# Fitting a helical minibinder to a bacterial YCII-related domain

This site on a bacterial YCII-related domain-containing protein poses a mixed chemical problem. Acidic side chains lie beside a tryptophan and a short, largely nonpolar stretch running from helix into loop. A binder has to cover nonpolar surface while compensating any carboxylates and backbone groups that it takes away from water.

Target sequence: MCLHAKVSAMAKYLISFPSAAMVVPDDEWEAVGRDSHAVIEEAKAAGVYVFGGGIDEDTPPVLVSADGTVAVGGYPWAPPLDGGFTVLELPSREEAIAWAARIANACRCNQELRVFQFDPQS

Starting minibinder, 92 residues: SIIAAEVARLERHLRRYLRNRRTNRQWHARLTEMIAEVRASDDVPDPEEVIAQLRANRAEVEELIRGHTDVIADAREKLRIKRALLAEEEAS

All structures and binding changes here come from computer prediction rather than lab measurement. Each design applies one or two swaps to the incumbent, meaning the best design so far, and is compared with it.

## 1. V71Y

Binder Val71, on helix 2, rests against target Val23 and Pro25. With tyrosine in its place, predicted affinity falls sharply. The ring reaches both residues and target Val24 too, while binder Leu10 loses contact with target Asp26. The extra bulk may shift how the helices sit, so touching more of the loop need not mean fitting it better.

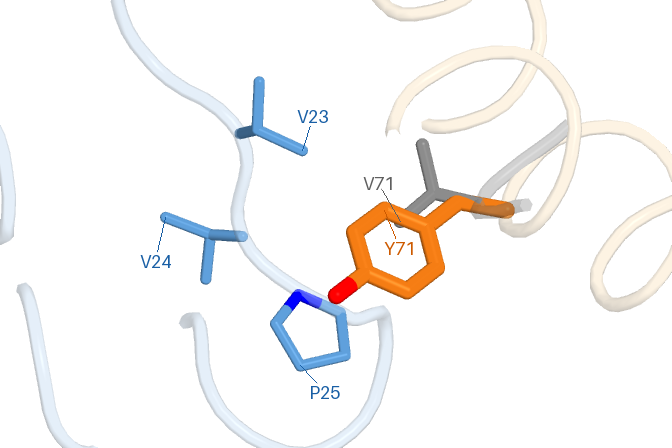
V71Y beside target Val23, Val24 and Pro25, with the old side chain gray, the new one orange and target residues blue. These views use one predicted model apiece and draw its polar contacts as dashes; the text counts only contacts that most of the models share.

## 2. L10F+R19K

On binder helix 1, Leu10 lies against target Asp26 and Arg19 forms a salt bridge with target Glu57. The pair of swaps ranks far worse. Both new residues keep those contacts, but others disappear, including the bridge from binder Arg9 to Asp26. The larger Phe10 may disturb its neighbours, though neither swap is tested alone.

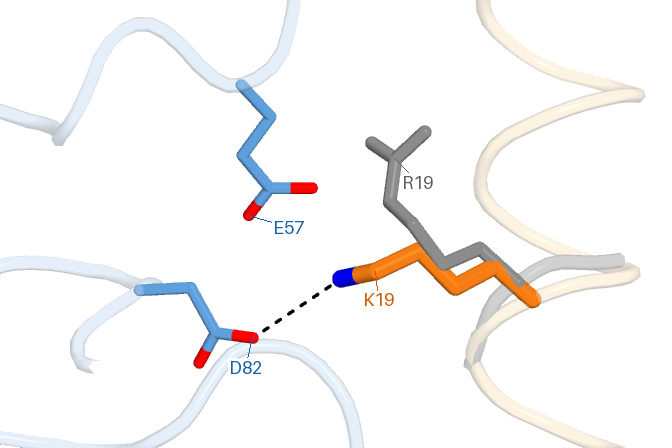
R19K with target Glu57 and Asp82.

## 3. L64P+H68I

On binder helix 2, Leu64 touches target Ala21, while His68 hydrogen-bonds to the backbone of target Met22 and leans on Val23. Predicted affinity decreases greatly. The variant cannot be placed reliably on the target, so its contacts are unknown. Proline is a plausible culprit because it lacks the amide hydrogen that a helix needs, but isoleucine may contribute.

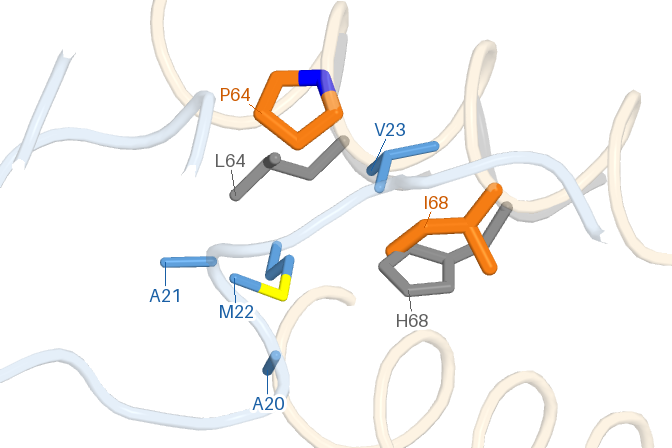
L64P+H68I laid onto the earlier design's pose, with target Ala20, Ala21, Met22 and Val23.

## 4. L64I

Here binder Leu64, the partner of target Ala21, becomes its isomer. The design is inferior by the score. Ile64 only grazes target Ala20 and Val23, and binder His68 loses its bond to the target backbone. Isoleucine branches closer to the main chain, which probably puts the same volume in a less useful place.

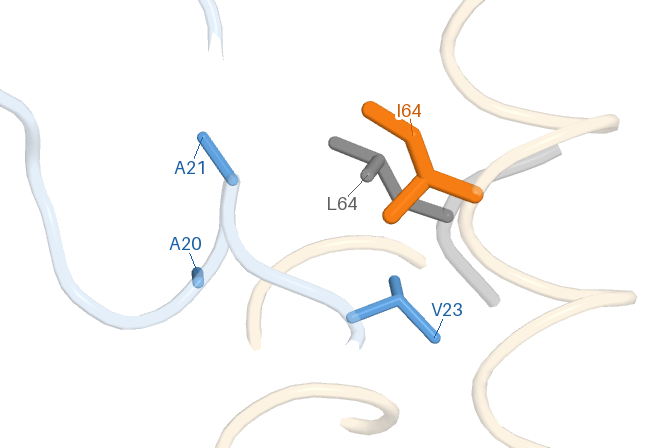
L64I near target Ala20, Ala21 and Val23.

## 5. R19M

This swap removes the charge that binder Arg19 offers to target Glu57. Predicted affinity is essentially unchanged, and the starting design remains the incumbent. Met19 finds no lasting partner, which suggests that the salt bridge adds little. Ion pairs near solvent often barely repay the cost of shedding water.

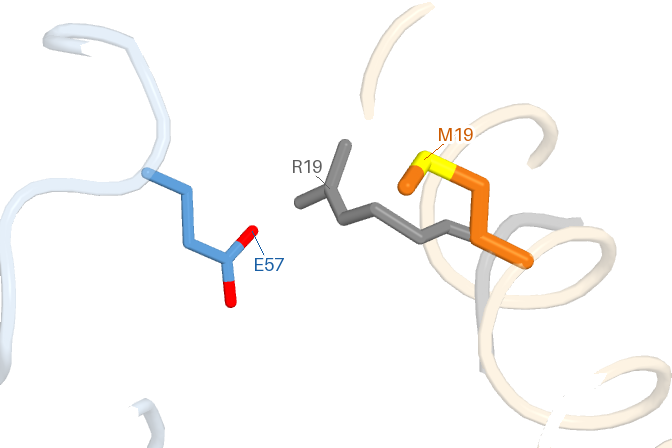
R19M and target Glu57.

## 6. H13R

Binder His13, on helix 1, hydrogen-bonds to target Asp26 and sits against target Trp29. With arginine here, predicted affinity rises, and this design becomes the incumbent. Arg13 forms a salt bridge with Asp26 while keeping the tryptophan contact. Nearby, binder Arg16 trades its contact with Trp29 for a bridge to target Asp58. Arginine probably suits the spot because it combines a dependable positive charge with a long side chain able to lie along an aromatic ring.

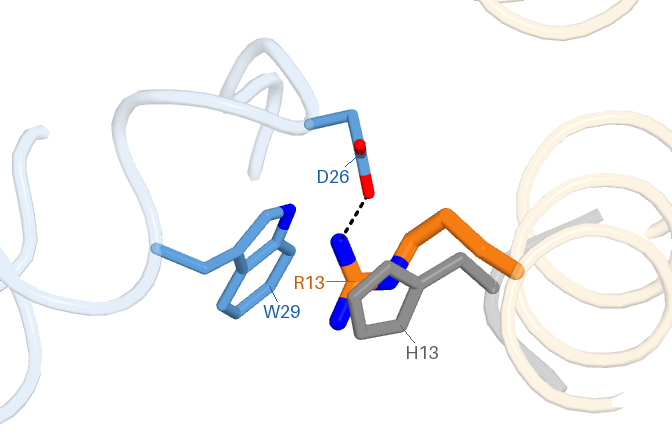
H13R with target Asp26 and Trp29.

## 7. Y17L+A73D

Binder Tyr17, on helix 1, hydrogen-bonds to target Trp29 and to the backbone of Val24 and Asp26. Binder Ala73, on helix 2, has no stable target contact. The combination ranks worse. Neither new residue engages the target, and binder Arg13 comes away from Trp29. Losing tyrosine's hydrogen bonds is the likelier cause, although the added acid could also matter.

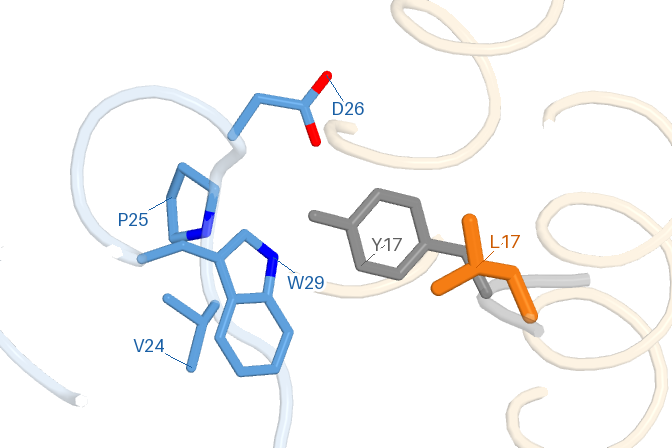
Y17L beside target Val24, Pro25, Asp26 and Trp29.

## 8. R19M

Methionine again replaces binder Arg19, the partner of target Glu57, now with Arg13 present. The design ranks about level with the incumbent and is not kept. The bridge vanishes with no contact replacing it, so it appears dispensable in both backgrounds.

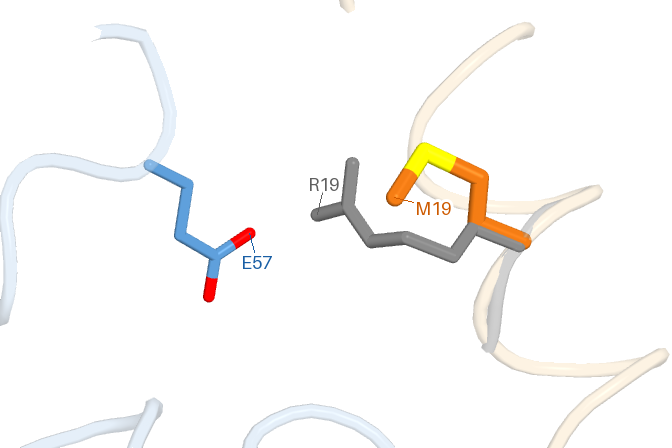
R19M next to target Glu57.

## 9. L10A+R12P

In the incumbent, binder Leu10 and Arg12 only brush target Asp26 and Asp58, respectively. Predicted affinity falls steeply. Neither replacement holds a target contact, and binder Arg9 and Lys78 both lose their bridges to Asp26. Proline may distort helix 1, or alanine may remove support that leucine provides. The paired swaps cannot separate these explanations.

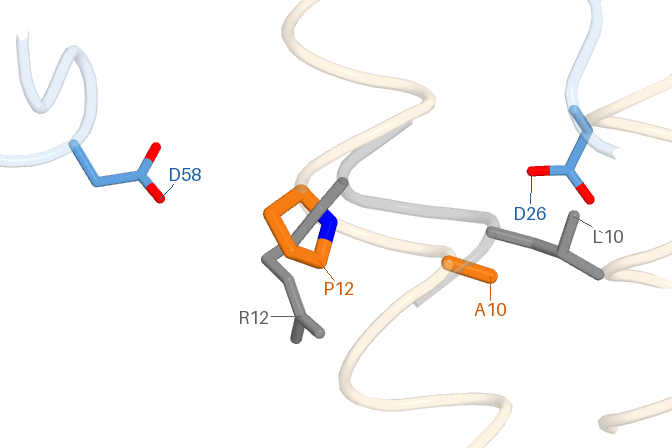
L10A+R12P with target Asp26 and Asp58.

## 10. V71L

Binder Val71, seated on target Val23 and Pro25, grows by one carbon. The result is far inferior by the score. Leu71 keeps Val23 but loses Pro25, and on the other helix binder Arg13 leaves target Trp29. Even a conservative swap seems enough to unsettle a spot that fits compact valine.

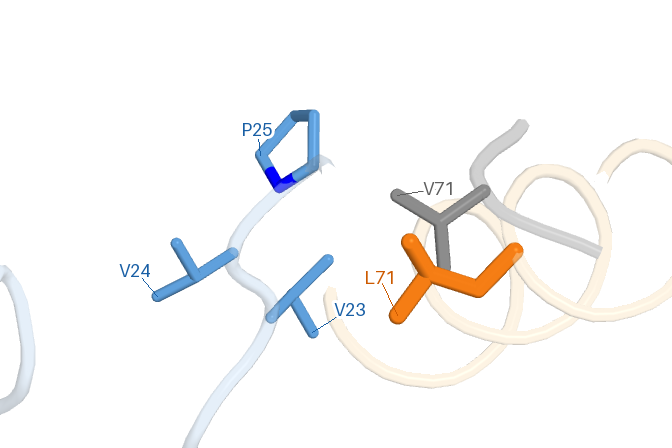
V71L against target Val23, Val24 and Pro25.

## 11. Y17L+R19Y

These swaps replace binder Tyr17, bonded to target Val24, Asp26 and Trp29, and binder Arg19, paired with target Glu57. Predicted affinity decreases by a wide margin. Leu17 makes no lasting contact, and Tyr19 merely skims target Pro80. Both designs containing Leu17 lose ground, which points to the missing hydrogen bonds. The larger drop here may reflect the different accompanying swap.

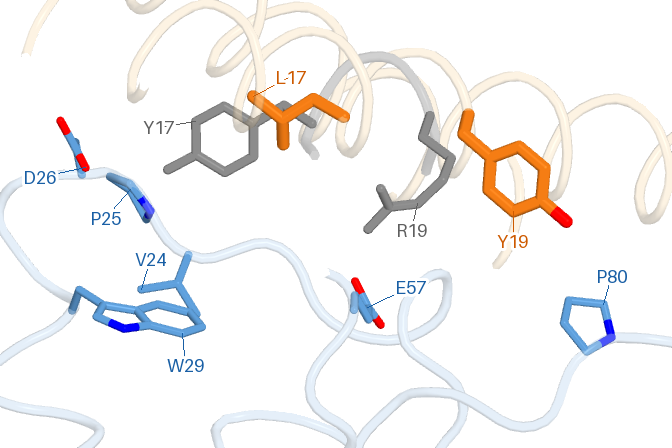
Y17L+R19Y with target Val24, Pro25, Asp26, Trp29, Glu57 and Pro80.

## 12. L64F+V71F

Binder Leu64 covers target Ala21, and binder Val71 covers target Val23 and Pro25. With phenylalanine at both positions, the design ranks much worse. The rings keep those partners and add Val23 and Val24, respectively, yet binder His68 loses its bond to target Met22. They may prop helix 2 out of position, consistent with the earlier enlargements of Val71.

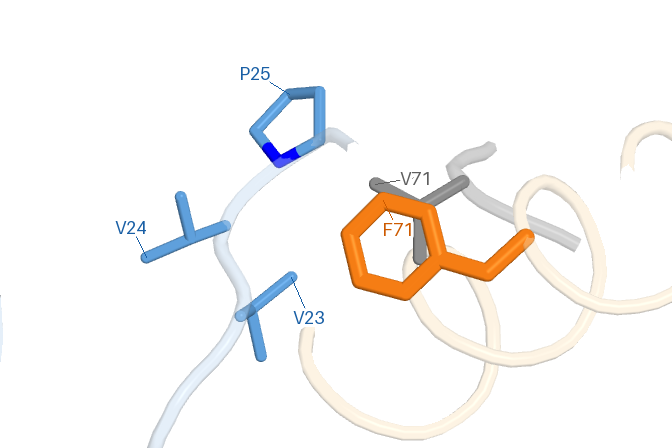
V71F beside target Val23, Val24 and Pro25.

## 13. R13M

Binder Arg13 pairs with target Asp26 and lies against target Trp29. When it becomes methionine, predicted affinity falls a long way. Met13 touches only Asp26, with no charge to offer it, and binder Tyr17 loses its bonds to Asp26 and Trp29. A long side chain alone seems insufficient, and arginine may also help hold the target where tyrosine can reach it.

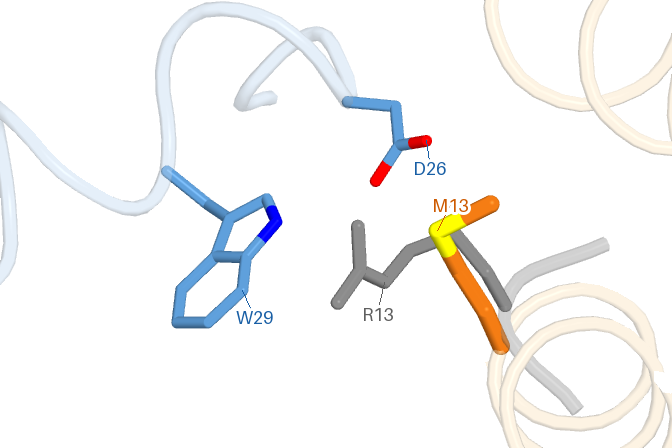
R13M with target Asp26 and Trp29.

## 14. W27H+H68F

Binder Trp27, on helix 1, has no regular target partner, while binder His68 bonds to the backbone of target Met22 and touches Val23. Predicted affinity increases, and both swaps join Arg13 in the new incumbent. His27 stays out of contact. Phe68 gives up the hydrogen bond but spans target Ala20 and Val23, a nonpolar patch that plausibly prefers a nonpolar ring. That makes H68F the likelier contributor, although an indirect effect of W27H remains possible.

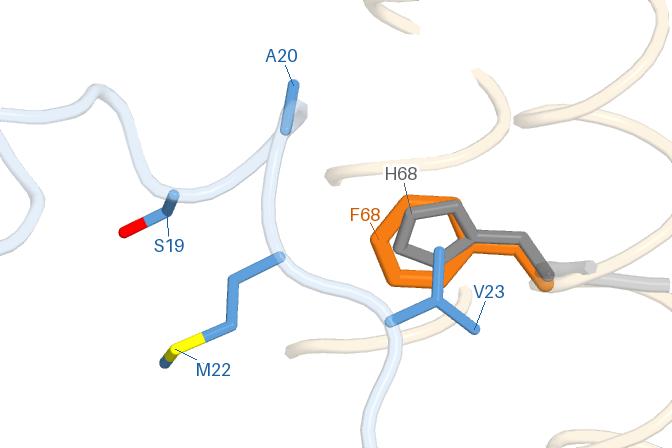
H68F among target Ser19, Ala20, Met22 and Val23.

## 15. I3T+Y17H

Binder Ile3, early in helix 1, makes no persistent target contact, whereas Tyr17 bonds to target Val24, Asp26 and Trp29. This design is greatly inferior by the score. Neither replacement holds on to the target, and binder Arg9 loses its bridge to Asp26. Histidine is aromatic and can hydrogen-bond, but is probably too short to stand in for tyrosine. The share due to Thr3 is unknown.

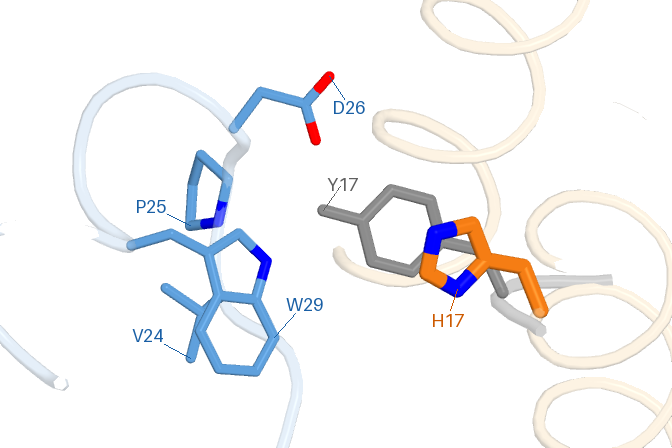
Y17H near target Val24, Pro25, Asp26 and Trp29.

## 16. R13F+V71M

Binder Arg13 engages target Asp26 and Trp29, while binder Val71 meets target Val23 and Pro25. Swapping both, the design ranks far worse. Phe13 touches the same residues without a salt bridge, Met71 extends to target Val24, and binder Tyr17 loses its bond to Trp29. Earlier single swaps suggest that both the lost charge and the added bulk could be costly.

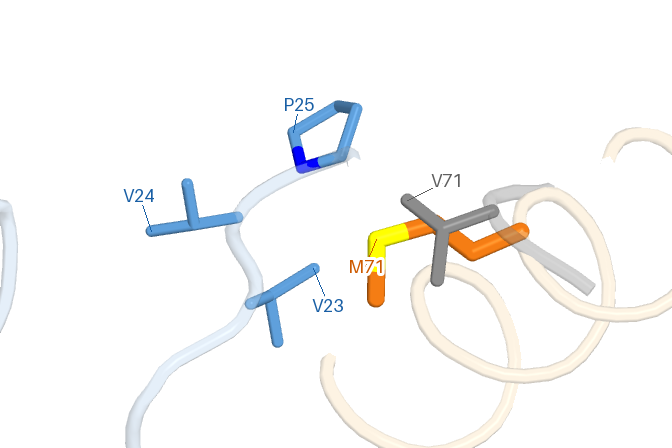
V71M with target Val23, Val24 and Pro25.

## 17. F68L

Binder Phe68 lies across target Ala20 and Val23. With leucine there, predicted affinity decreases. Leu68 reaches only Val23, and binder Val71 loses its own contact with that residue. Since both side chains are nonpolar, the ring's reach and flat shape probably account for the difference.

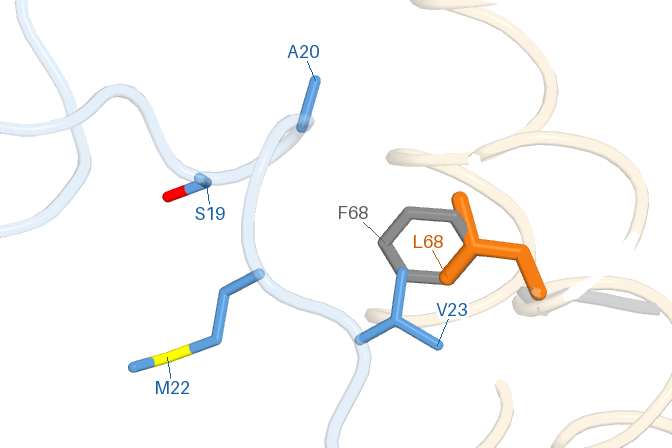
F68L among target Ser19, Ala20, Met22 and Val23.

## 18. N24D

Binder Asn24, on helix 1, hydrogen-bonds to the backbone of target Ala20. Predicted affinity holds about steady with aspartate, and the incumbent stays. Asp24 still touches Ala20 but lacks asparagine's amide donor and loses the bond, which therefore seems to contribute little.

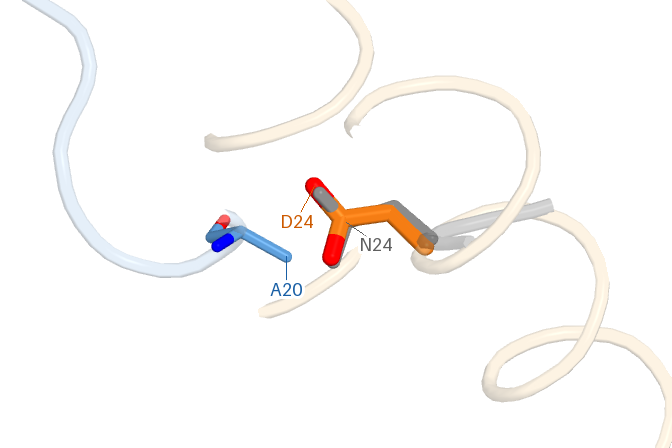
N24D beside target Ala20.

## What this target wants from a binder

The best design is number 14, which carries H13R+W27H+H68F and ranks far better than the start, with a confidently predicted interface.

Final sequence: SIIAAEVARLERRLRRYLRNRRTNRQHHARLTEMIAEVRASDDVPDPEEVIAQLRANRAEVEELIRGFTDVIADAREKLRIKRALLAEEEAS

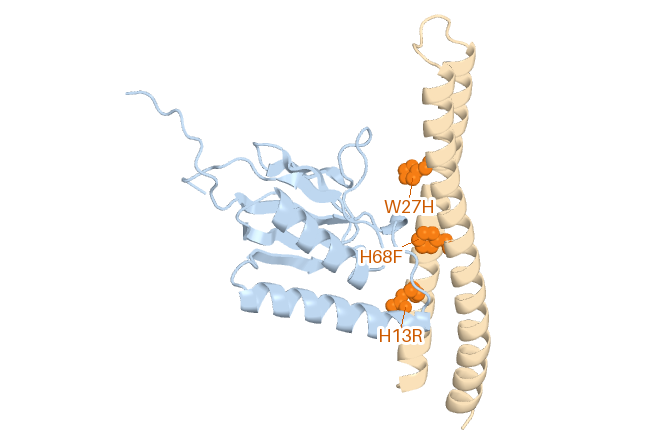
The final complex, with the target pale blue, the binder pale orange and the side chains from H13R+W27H+H68F as orange spheres.

On binder helix 1, the predictions favor polar side chains with enough reach. Arg13 supplies a positive charge for target Asp26 and a surface for Trp29, while Tyr17 hydrogen-bonds to that tryptophan and the nearby target backbone. Binder Arg9 and, from helix 2, Lys78 also pair with Asp26, and binder Asn20 and Thr23 cover target Ala20, but these are never swapped. The salt bridge from binder Arg19 and the hydrogen bond from Asn24 appear optional.

On binder helix 2, the predictions favor nonpolar side chains of particular shapes: leucine at 64 against target Ala21, phenylalanine at 68 across Ala20 and Val23, and compact valine at 71 against Val23 and Pro25.

For predicted affinity, the changes to avoid are enlarging Val71, putting a nonpolar residue at 13, and using isoleucine at 64 or leucine at 68. Replacing Tyr17 and placing proline within either helix also look unfavorable, although that evidence comes only from paired swaps.